User: The target is a DUF4189 domain-containing protein from Cyanobacteriota: MFLSRFLTHWTSHFIFLGIFPLLSSGPVLAQNYFGAISYSPKTGTYGYSYDYSNQQAAINIAQNQCNQRSNGTGDCESLVWFSNACGSLAVASNGSYGSGWGENPDLAEYYAIDTCSDYGGYDCAVLETVCTSGTSF

The starting binder is a nanobody: QVQLVESGGGLVQAGGSLRLSCAASGIIFRRYYMGWYRQAPGKERELVAGILIIDGSTYYADSVKGRFTISRDNAKNTVYLQMNSLKPEDTAVYYCAAIDMSNSREDYWGQGTQVTVSS

The two are predicted to dock like this:
């Protein structure tokens, strides 16, 4: 089940990059729902998306939302994307931040905090967690 | 620099066993989902088994359940695929793959190791 979402990701990635996309007989894919998170370190604002039909659309929406909310600082970074899964953003008071993803909110939050801590945050806390449809938690 | 190095492939008779190894370097191991894929000539690559490094939870394709076991050794940054009761249809090139569960989301692949099961 957890791997089904990674299988869908891997299968979709593999099929999309395959030499013979028109003749691919890849597995019957479940409905894929995409999300993403973008962050402005200068302002502490962020954007996110969920339930988009493709990865690039999800990324673009999150980035545009971040740009709008940060009032044009120009420092929005696309941090993480996820499919049939959850993504999370964690921040610390010293300006460190990190993101992560996983099949459920707890995993996504764990990796976000772990990444934020590796960048020097001692008080990393989740700022936002977003899940798409198509999860089984 | 991330590297995945597979080993342990070879020729074996049907009913035999092999153990594949994938040693990872240049990564923070706990942050990865590790998987074994295989590809036989003329067929599409398929995921065989996977393991989430942080908690050890596993996945197996139906075709290998009960015969194959994936495991990890965190001290060595290594995953293993124990393959028992091998069948000729298990003949393929086996690839180790790693998915970053944090920032970047980059996928990494090993070069592959050949497994051949003779009848």
């Amino acid at each position: 089940m957890f791997l089904s979402r990674f299988l869908t990701h891997w299968t979709s990635h593999f099929i999309f990059l395959g030499i013979f996309p028109l003749l691919s007989s890849g597995p019957v894919l479940a409905q894929n729902y995409f999300g993403a998170i973008s962050y402005s370190p200068k302002t502490g604002t962020y954007g996110y998306s969920y339930d988009y039909s493709n990865q690039q659309a999800a990324i673009n929406i999150a980035q545009n939302q971040c740009n709008q909310r940060s009032n044009g600082t120009g420092d929005c970074e696309s941090l993480v994307w996820f499919s049939n899964a959850c993504g999370s953003l964690a921040v610390a008071s010293n300006g460190s931040y990190g993101s992560g993803w996983g099949e459920n909110p707890d995993l996504a939050e764990y990796y976000a905090i772990d990444t934020c801590s590796d960048y020097g945050g001692y008080d990393c806390a989740v700022l936002e967690t977003v899940c798409t449809s198509g999860t089984s938690f | 620099q991330v590297q995945l190095v597979e080993s342990g492939g070879g020729l074996v008779q049907a009913g035999g066993s092999l153990r594949l190894s994938c040693a990872a370097s240049g990564i923070i191991f706990r942050r990865y989902y590790m998987g074994w894929y295989r590809q036989a000539p003329g067929k599409e690559r398929e995921l065989v088994a996977g393991i989430l490094i942080i908690d050890g939870s596993t996945y197996y394709a139906d075709s290998v359940k009960g015969r194959f076991t994936i495991s990890r050794d965190n001290a060595k940054n290594t995953v293993y695929l124990q393959m028992n009761s091998l069948k000729p249809e298990d003949t393929a090139v086996y690839y180790c793959a790693a998915i970053d569960m944090s920032n970047s989301r980059e996928d990494y692949w090993g070069q592959g190791t050949q497994v051949t099961v003779s009848s």

How does it sit?

Expert: Structures and outcomes here all come from computational prediction, with nothing measured in a lab. Numbering runs sequentially along each chain.

The binder's CDR1 residues Arg30 and Arg31 form salt bridges with target Asp114 and Asp118. CDR3 hydrogen-bonds to the target's strands at Trp81, Ser99 and Trp101. Residues from all three loops and the framework cover the target's hydrophobic N-terminal stretch, including Phe2, Phe6 and Trp10.

User: What do A98S, S102D and N103T do in CDR3?

Expert: The variant ranks far lower, so the starting design remains the parent. Binder Asn103 originally hydrogen-bonds to target Ser99, while the other two touch lightly. The variant has no reliable placement, and no single substitution can be blamed.

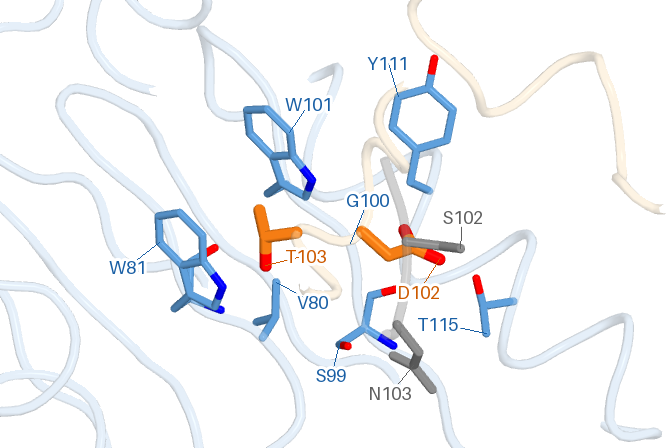
N103T and S102D overlaid on the parent's pose near target Ser99 and Trp101, with old side chains gray, new ones orange and target residues blue. Here and below, any dashes link polar atoms that lie close in one sampled model; the text counts only contacts that most of the models share.

User: And R30K?

Expert: It is predicted to be deleterious. Arg30 bridges target Asp114 and Asp118, whereas lysine only grazes target Tyr111. The charge is unchanged, so arginine's reach and broad guanidinium group probably matter.

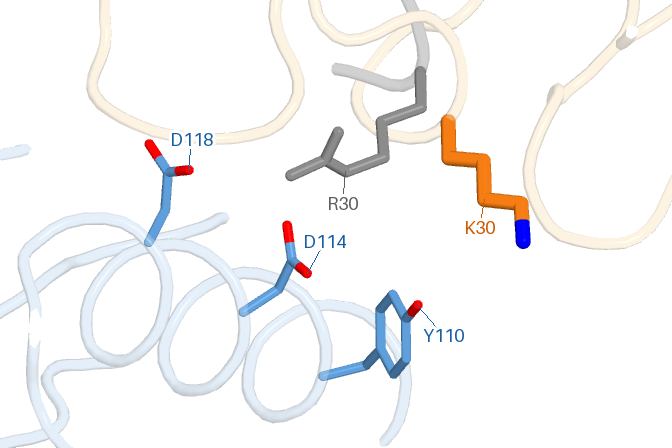
R30K beside target Tyr110, Asp114 and Asp118.

User: What about Y33D, A98E and I99L?

Expert: They give a large predicted loss, with no dependable pose. In the parent, Tyr33 and Ile99 together cover target Phe2, Leu3, Phe6 and Trp10. Two new carboxylates plausibly suit this oily surface poorly.

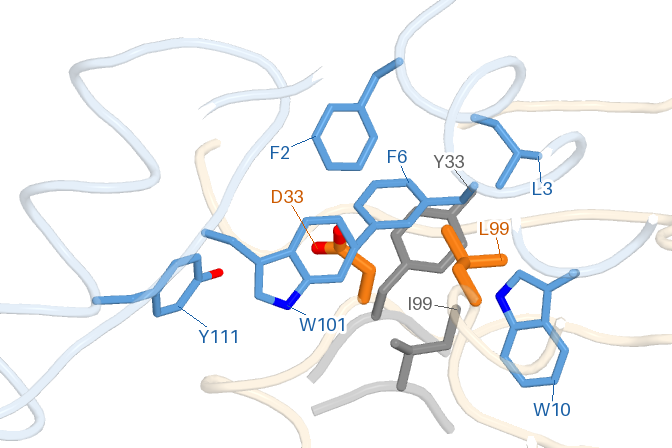
I99L and Y33D overlaid on the parent's pose near target Phe2, Phe6 and Trp10.

User: R31T, S102W and D107T?

Expert: Predicted affinity decreases sharply, and the placement becomes uncertain. The binder gives up the charge behind Arg31's salt bridges, replaces Asp107 against target Trp10 and adds bulk beside the strands. Any of these could contribute.

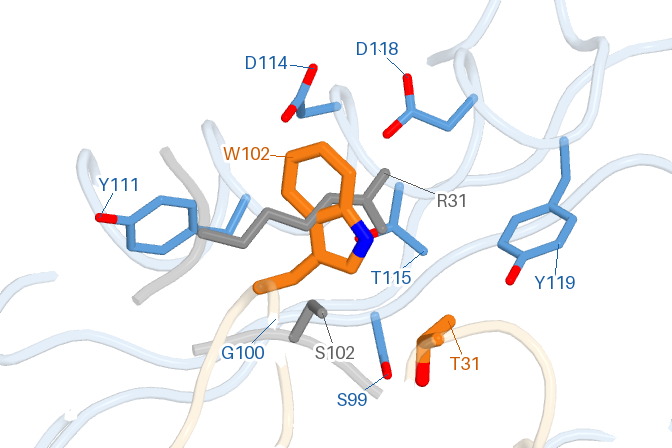
S102W and R31T near target Ser99, Asp114 and Asp118.

User: R31P alone?

Expert: The predicted effect is strongly negative, leaving no trustworthy pose. Proline cannot form Arg31's salt bridges to the target's aspartates and may also distort CDR1.

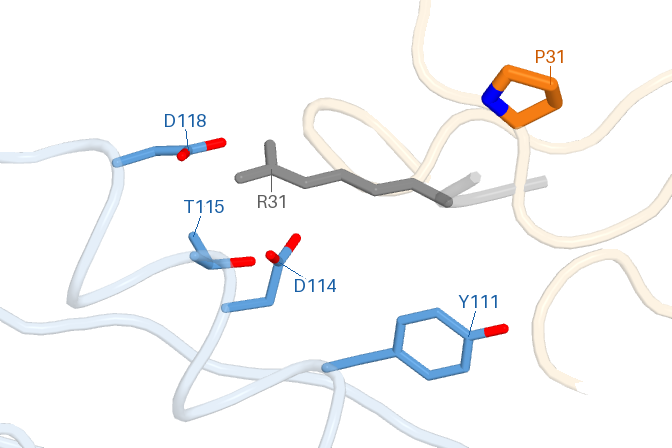
R31P overlaid on the parent's pose near target Asp114, Thr115 and Asp118.

User: How about Y33W, L52I and R105Y?

Expert: This variant ranks higher and becomes the parent. Arg105 lay against target Val80 and Trp81; Tyr105 rests against target Ile59, Ser78 and Trp81 and hydrogen-bonds to Ser78. A ring with a hydroxyl seems suited to that partly polar patch. Binder Trp33 and Ile52 keep narrower contacts, with target Phe6 and Phe2 respectively. Binder Ser104 gains hydrogen bonds to target Arg5, and binder Tyr37 bonds to the backbone of target Phe6. The credit belongs to the set.

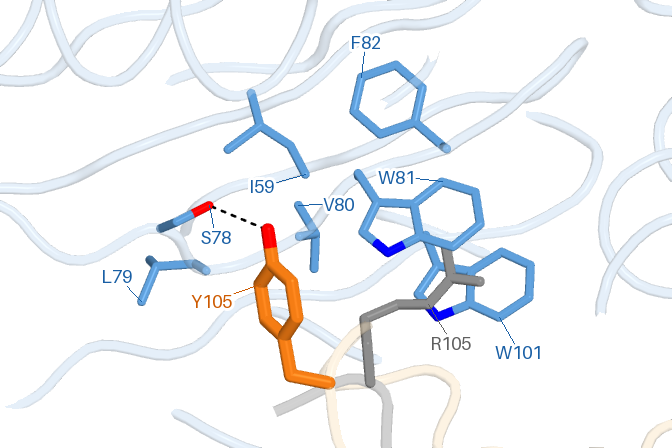
R105Y beside target Ile59, Ser78 and Trp81.

User: What does M101W do in CDR3?

Expert: It is predicted to be strongly deleterious. Binder Met101 nestles among target Phe2, Trp101 and Tyr111, pairing its backbone with that tryptophan's. The variant cannot be placed reliably; a rigid indole may be too large for a space that flexible methionine fits.

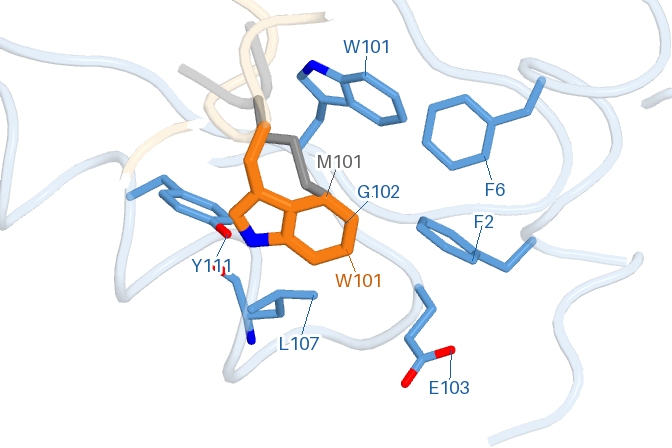
Binder M101W overlaid on the parent's pose among target Phe2, Trp101 and Tyr111.

User: And Y105Q?

Expert: Predicted affinity decreases. Glutamine loses tyrosine's contacts with target Ile59, Ser78 and Trp81 and merely brushes target Arg5, while binder Ser104 loses its bonds to that arginine. The ring may help position its neighbor.

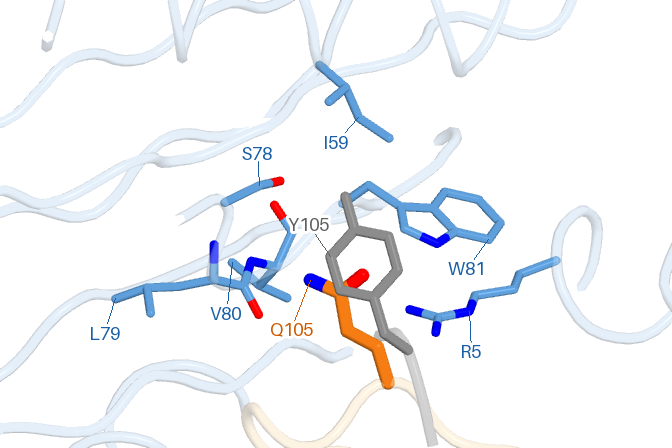
Y105Q near target Arg5, Ser78 and Trp81.

User: R30H, N103H and Y105R?

Expert: The variant ranks far lower and lacks a credible pose. Asn103 makes little contact in this parent, so losing Arg30's salt bridges and Tyr105's packing is the likelier explanation, though the effects are not separated.

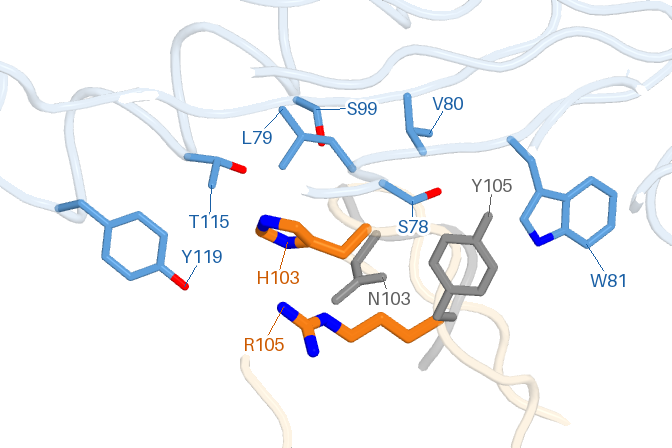
Y105R and N103H near target Ser78, Leu79 and Trp81.

User: R31M, Y59S and S104R?

Expert: The predicted loss is large, with the binding mode unresolved. Each replaces a contact residue: Arg31 at the target's aspartates, CDR2's Tyr59 on target Leu3, and Ser104 at target Arg5 and Trp81. The new arginine might also repel Arg5.

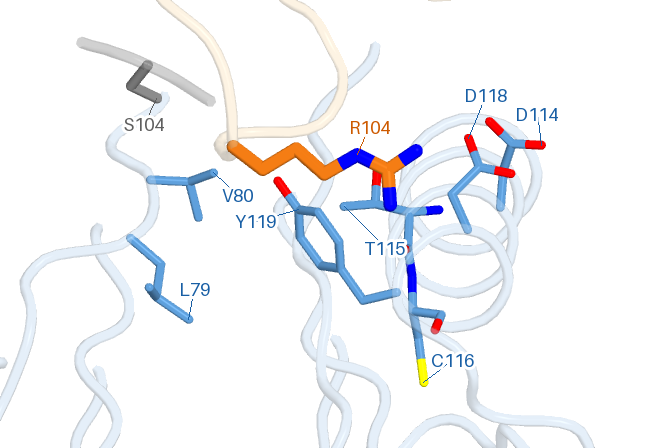
S104R overlaid on the parent's pose, with target Leu79, Val80 and Asp118.

User: What about R31N?

Expert: Predicted affinity decreases steeply, and no reliable pose emerges. Asparagine is polar but short and neutral. Together with proline's result, this suggests that the target's aspartates favor a long, positive side chain here.

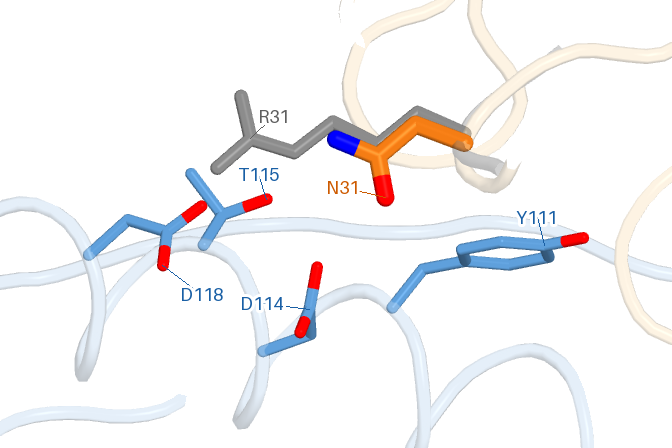
R31N overlaid on the parent's pose near target Asp114 and Asp118.

User: Y59F, I99L and S104L?

Expert: Their predicted effect is strongly negative, and the pose is uncertain. The first two are conservative changes at contacts with target Leu3, Phe6 and Trp101. Leucine at binder position 104 adds bulk and removes the hydroxyl that bonds to target Arg5 and Trp81, a plausible but unisolated cause.

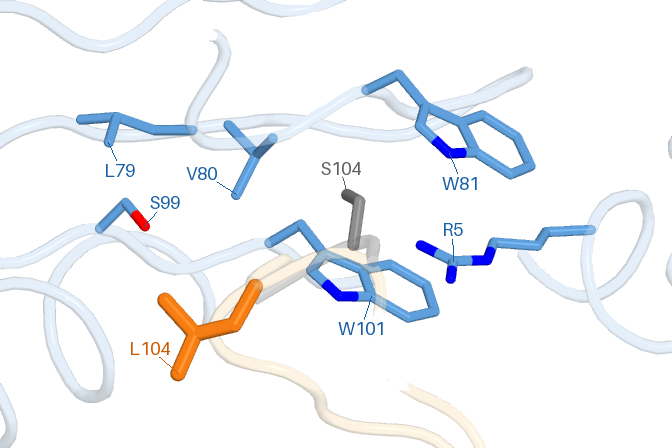
S104L overlaid on the parent's pose near target Arg5, Val80 and Trp81.

User: W33M, M101Y and S104P?

Expert: This variant ranks far lower. The pose shifts, with Met33 touching more of the target's N-terminal helix and Tyr101 keeping the backbone bond to target Trp101. Pro104 still meets target Val80 and Trp81 but loses the Arg5 bonds. Binder Ile52 and Ile99 leave target Phe2 and Phe6, and new packing elsewhere apparently does not compensate.

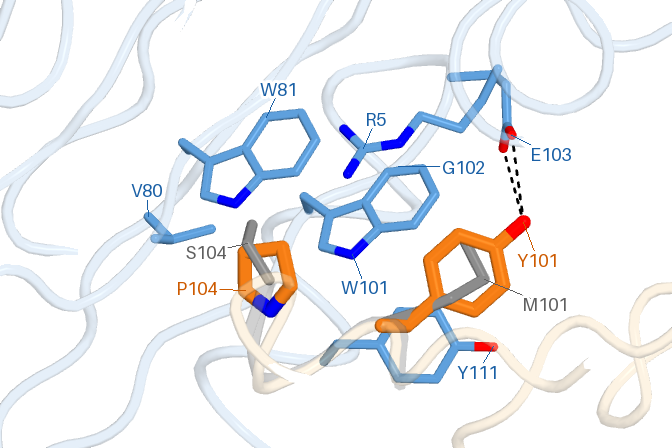
M101Y and S104P near target Arg5, Trp81 and Trp101.

User: R31F, D100Y and S104E?

Expert: They are predicted to be highly deleterious, with no dependable placement. Phenylalanine cannot reproduce Arg31's salt bridges, and glutamate may crowd Ser104's site. Binder Asp100 bonds to target Trp101 through its backbone, so that side chain's role is unclear.

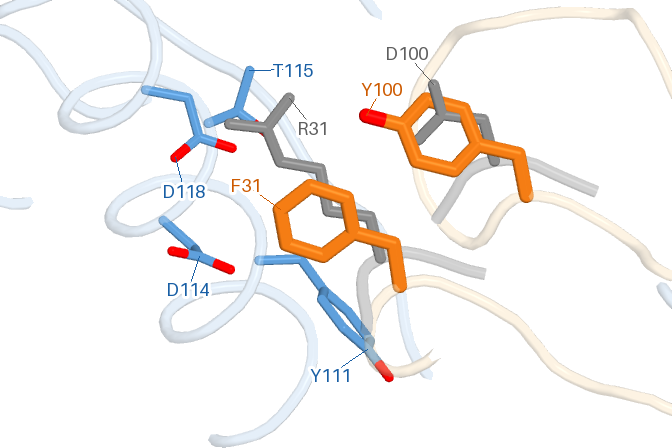
R31F and D100Y near target Tyr111, Asp114 and Asp118.

User: W33M and M101Y with Y105R?

Expert: The result is a large predicted loss. Met33 keeps contact with target Phe6. Tyr101 keeps target Trp101 and Tyr111, trading Phe2 for a hydrogen bond to target Glu103. Arg105 only skims target Trp81. Reduced packing at binder positions 101 and 105 may explain the drop.

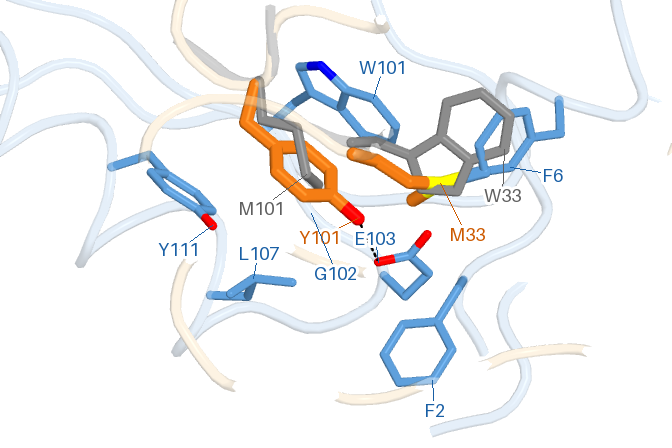
M101Y and W33M near target Phe6, Trp101 and Glu103.

User: What does N103Y do?

Expert: It gives a large predicted gain and is carried into the new parent. Asn103 only brushes target Leu79, Val80 and Trp101, whereas tyrosine settles against Leu79. Its ring probably covers hydrophobic strand surface that the small amide leaves exposed.

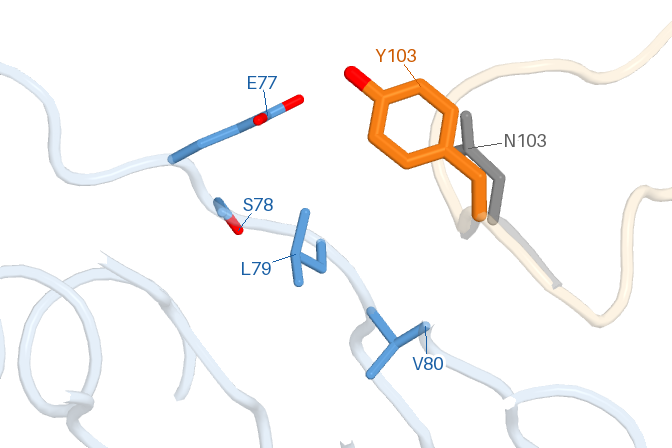
N103Y beside target Ser78, Leu79 and Val80.

User: And I28E, D100N and Y103V?

Expert: The variant ranks far lower. Val103 only grazes target Leu79, consistent with a need for tyrosine's reach. Asn100 keeps its backbone bond to target Trp101. Binder Ile28 lightly touched target Asp118; glutamate makes no steady contact and may repel it, and binder Arg30 loses its bridge to that aspartate. These effects cannot be separated.

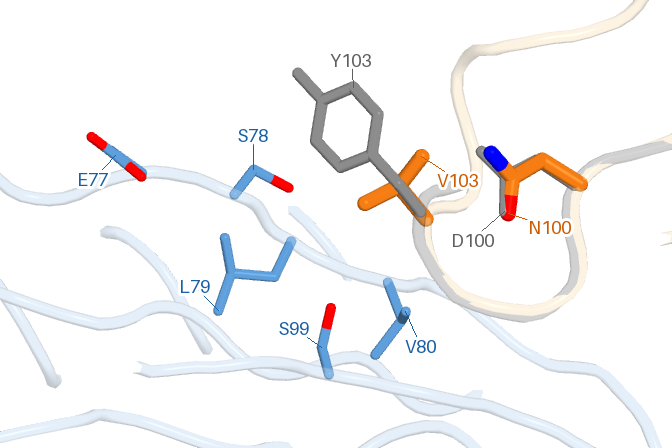
Y103V and D100N with target Leu79, Val80 and Ser99.

User: Which design is best overall?

Expert: The one carrying Y33W, L52I, N103Y and R105Y, which ranks far higher than the start and has a confidently predicted interface: QVQLVESGGGLVQAGGSLRLSCAASGIIFRRYWMGWYRQAPGKERELVAGIIIIDGSTYYADSVKGRFTISRDNAKNTVYLQMNSLKPEDTAVYYCAAIDMSYSYEDYWGQGTQVTVSS

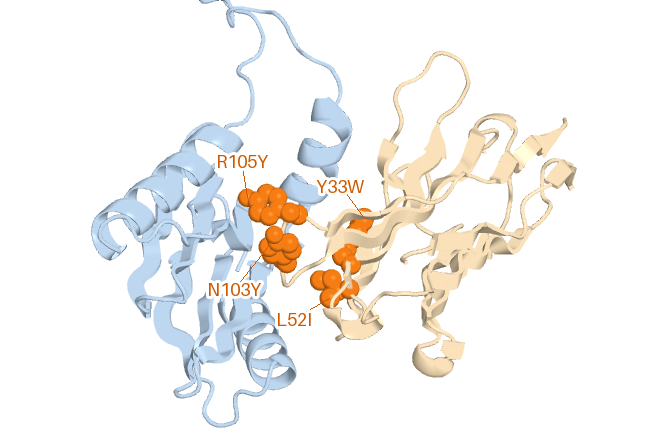
The final complex, with the target pale blue, the binder pale orange and side chains that differ from the start as orange spheres.

User: What does this target want from a binder?

Expert: The predictions favor arginines at binder positions 30 and 31, facing target Asp114 and Asp118. In CDR3 they favor flexible Met101 among the target's aromatics, Tyr103 on target Leu79, and Tyr105 against target Ser78 and Trp81.

Small, polar Ser104 appears to link target Arg5 to the strand around Trp81, while binder Trp33, Ile52 and Ile99 give hydrophobic cover to target Phe2 and Phe6. These positions change only in combinations, so their preferences are less certain.

The predictions disfavor replacing either arginine, even with lysine at 30, putting tryptophan at 101, or leaving small amides in place of rings at 103 and 105. More tentatively, they argue against bulk at 104 and acidic groups facing the target's hydrophobic helix.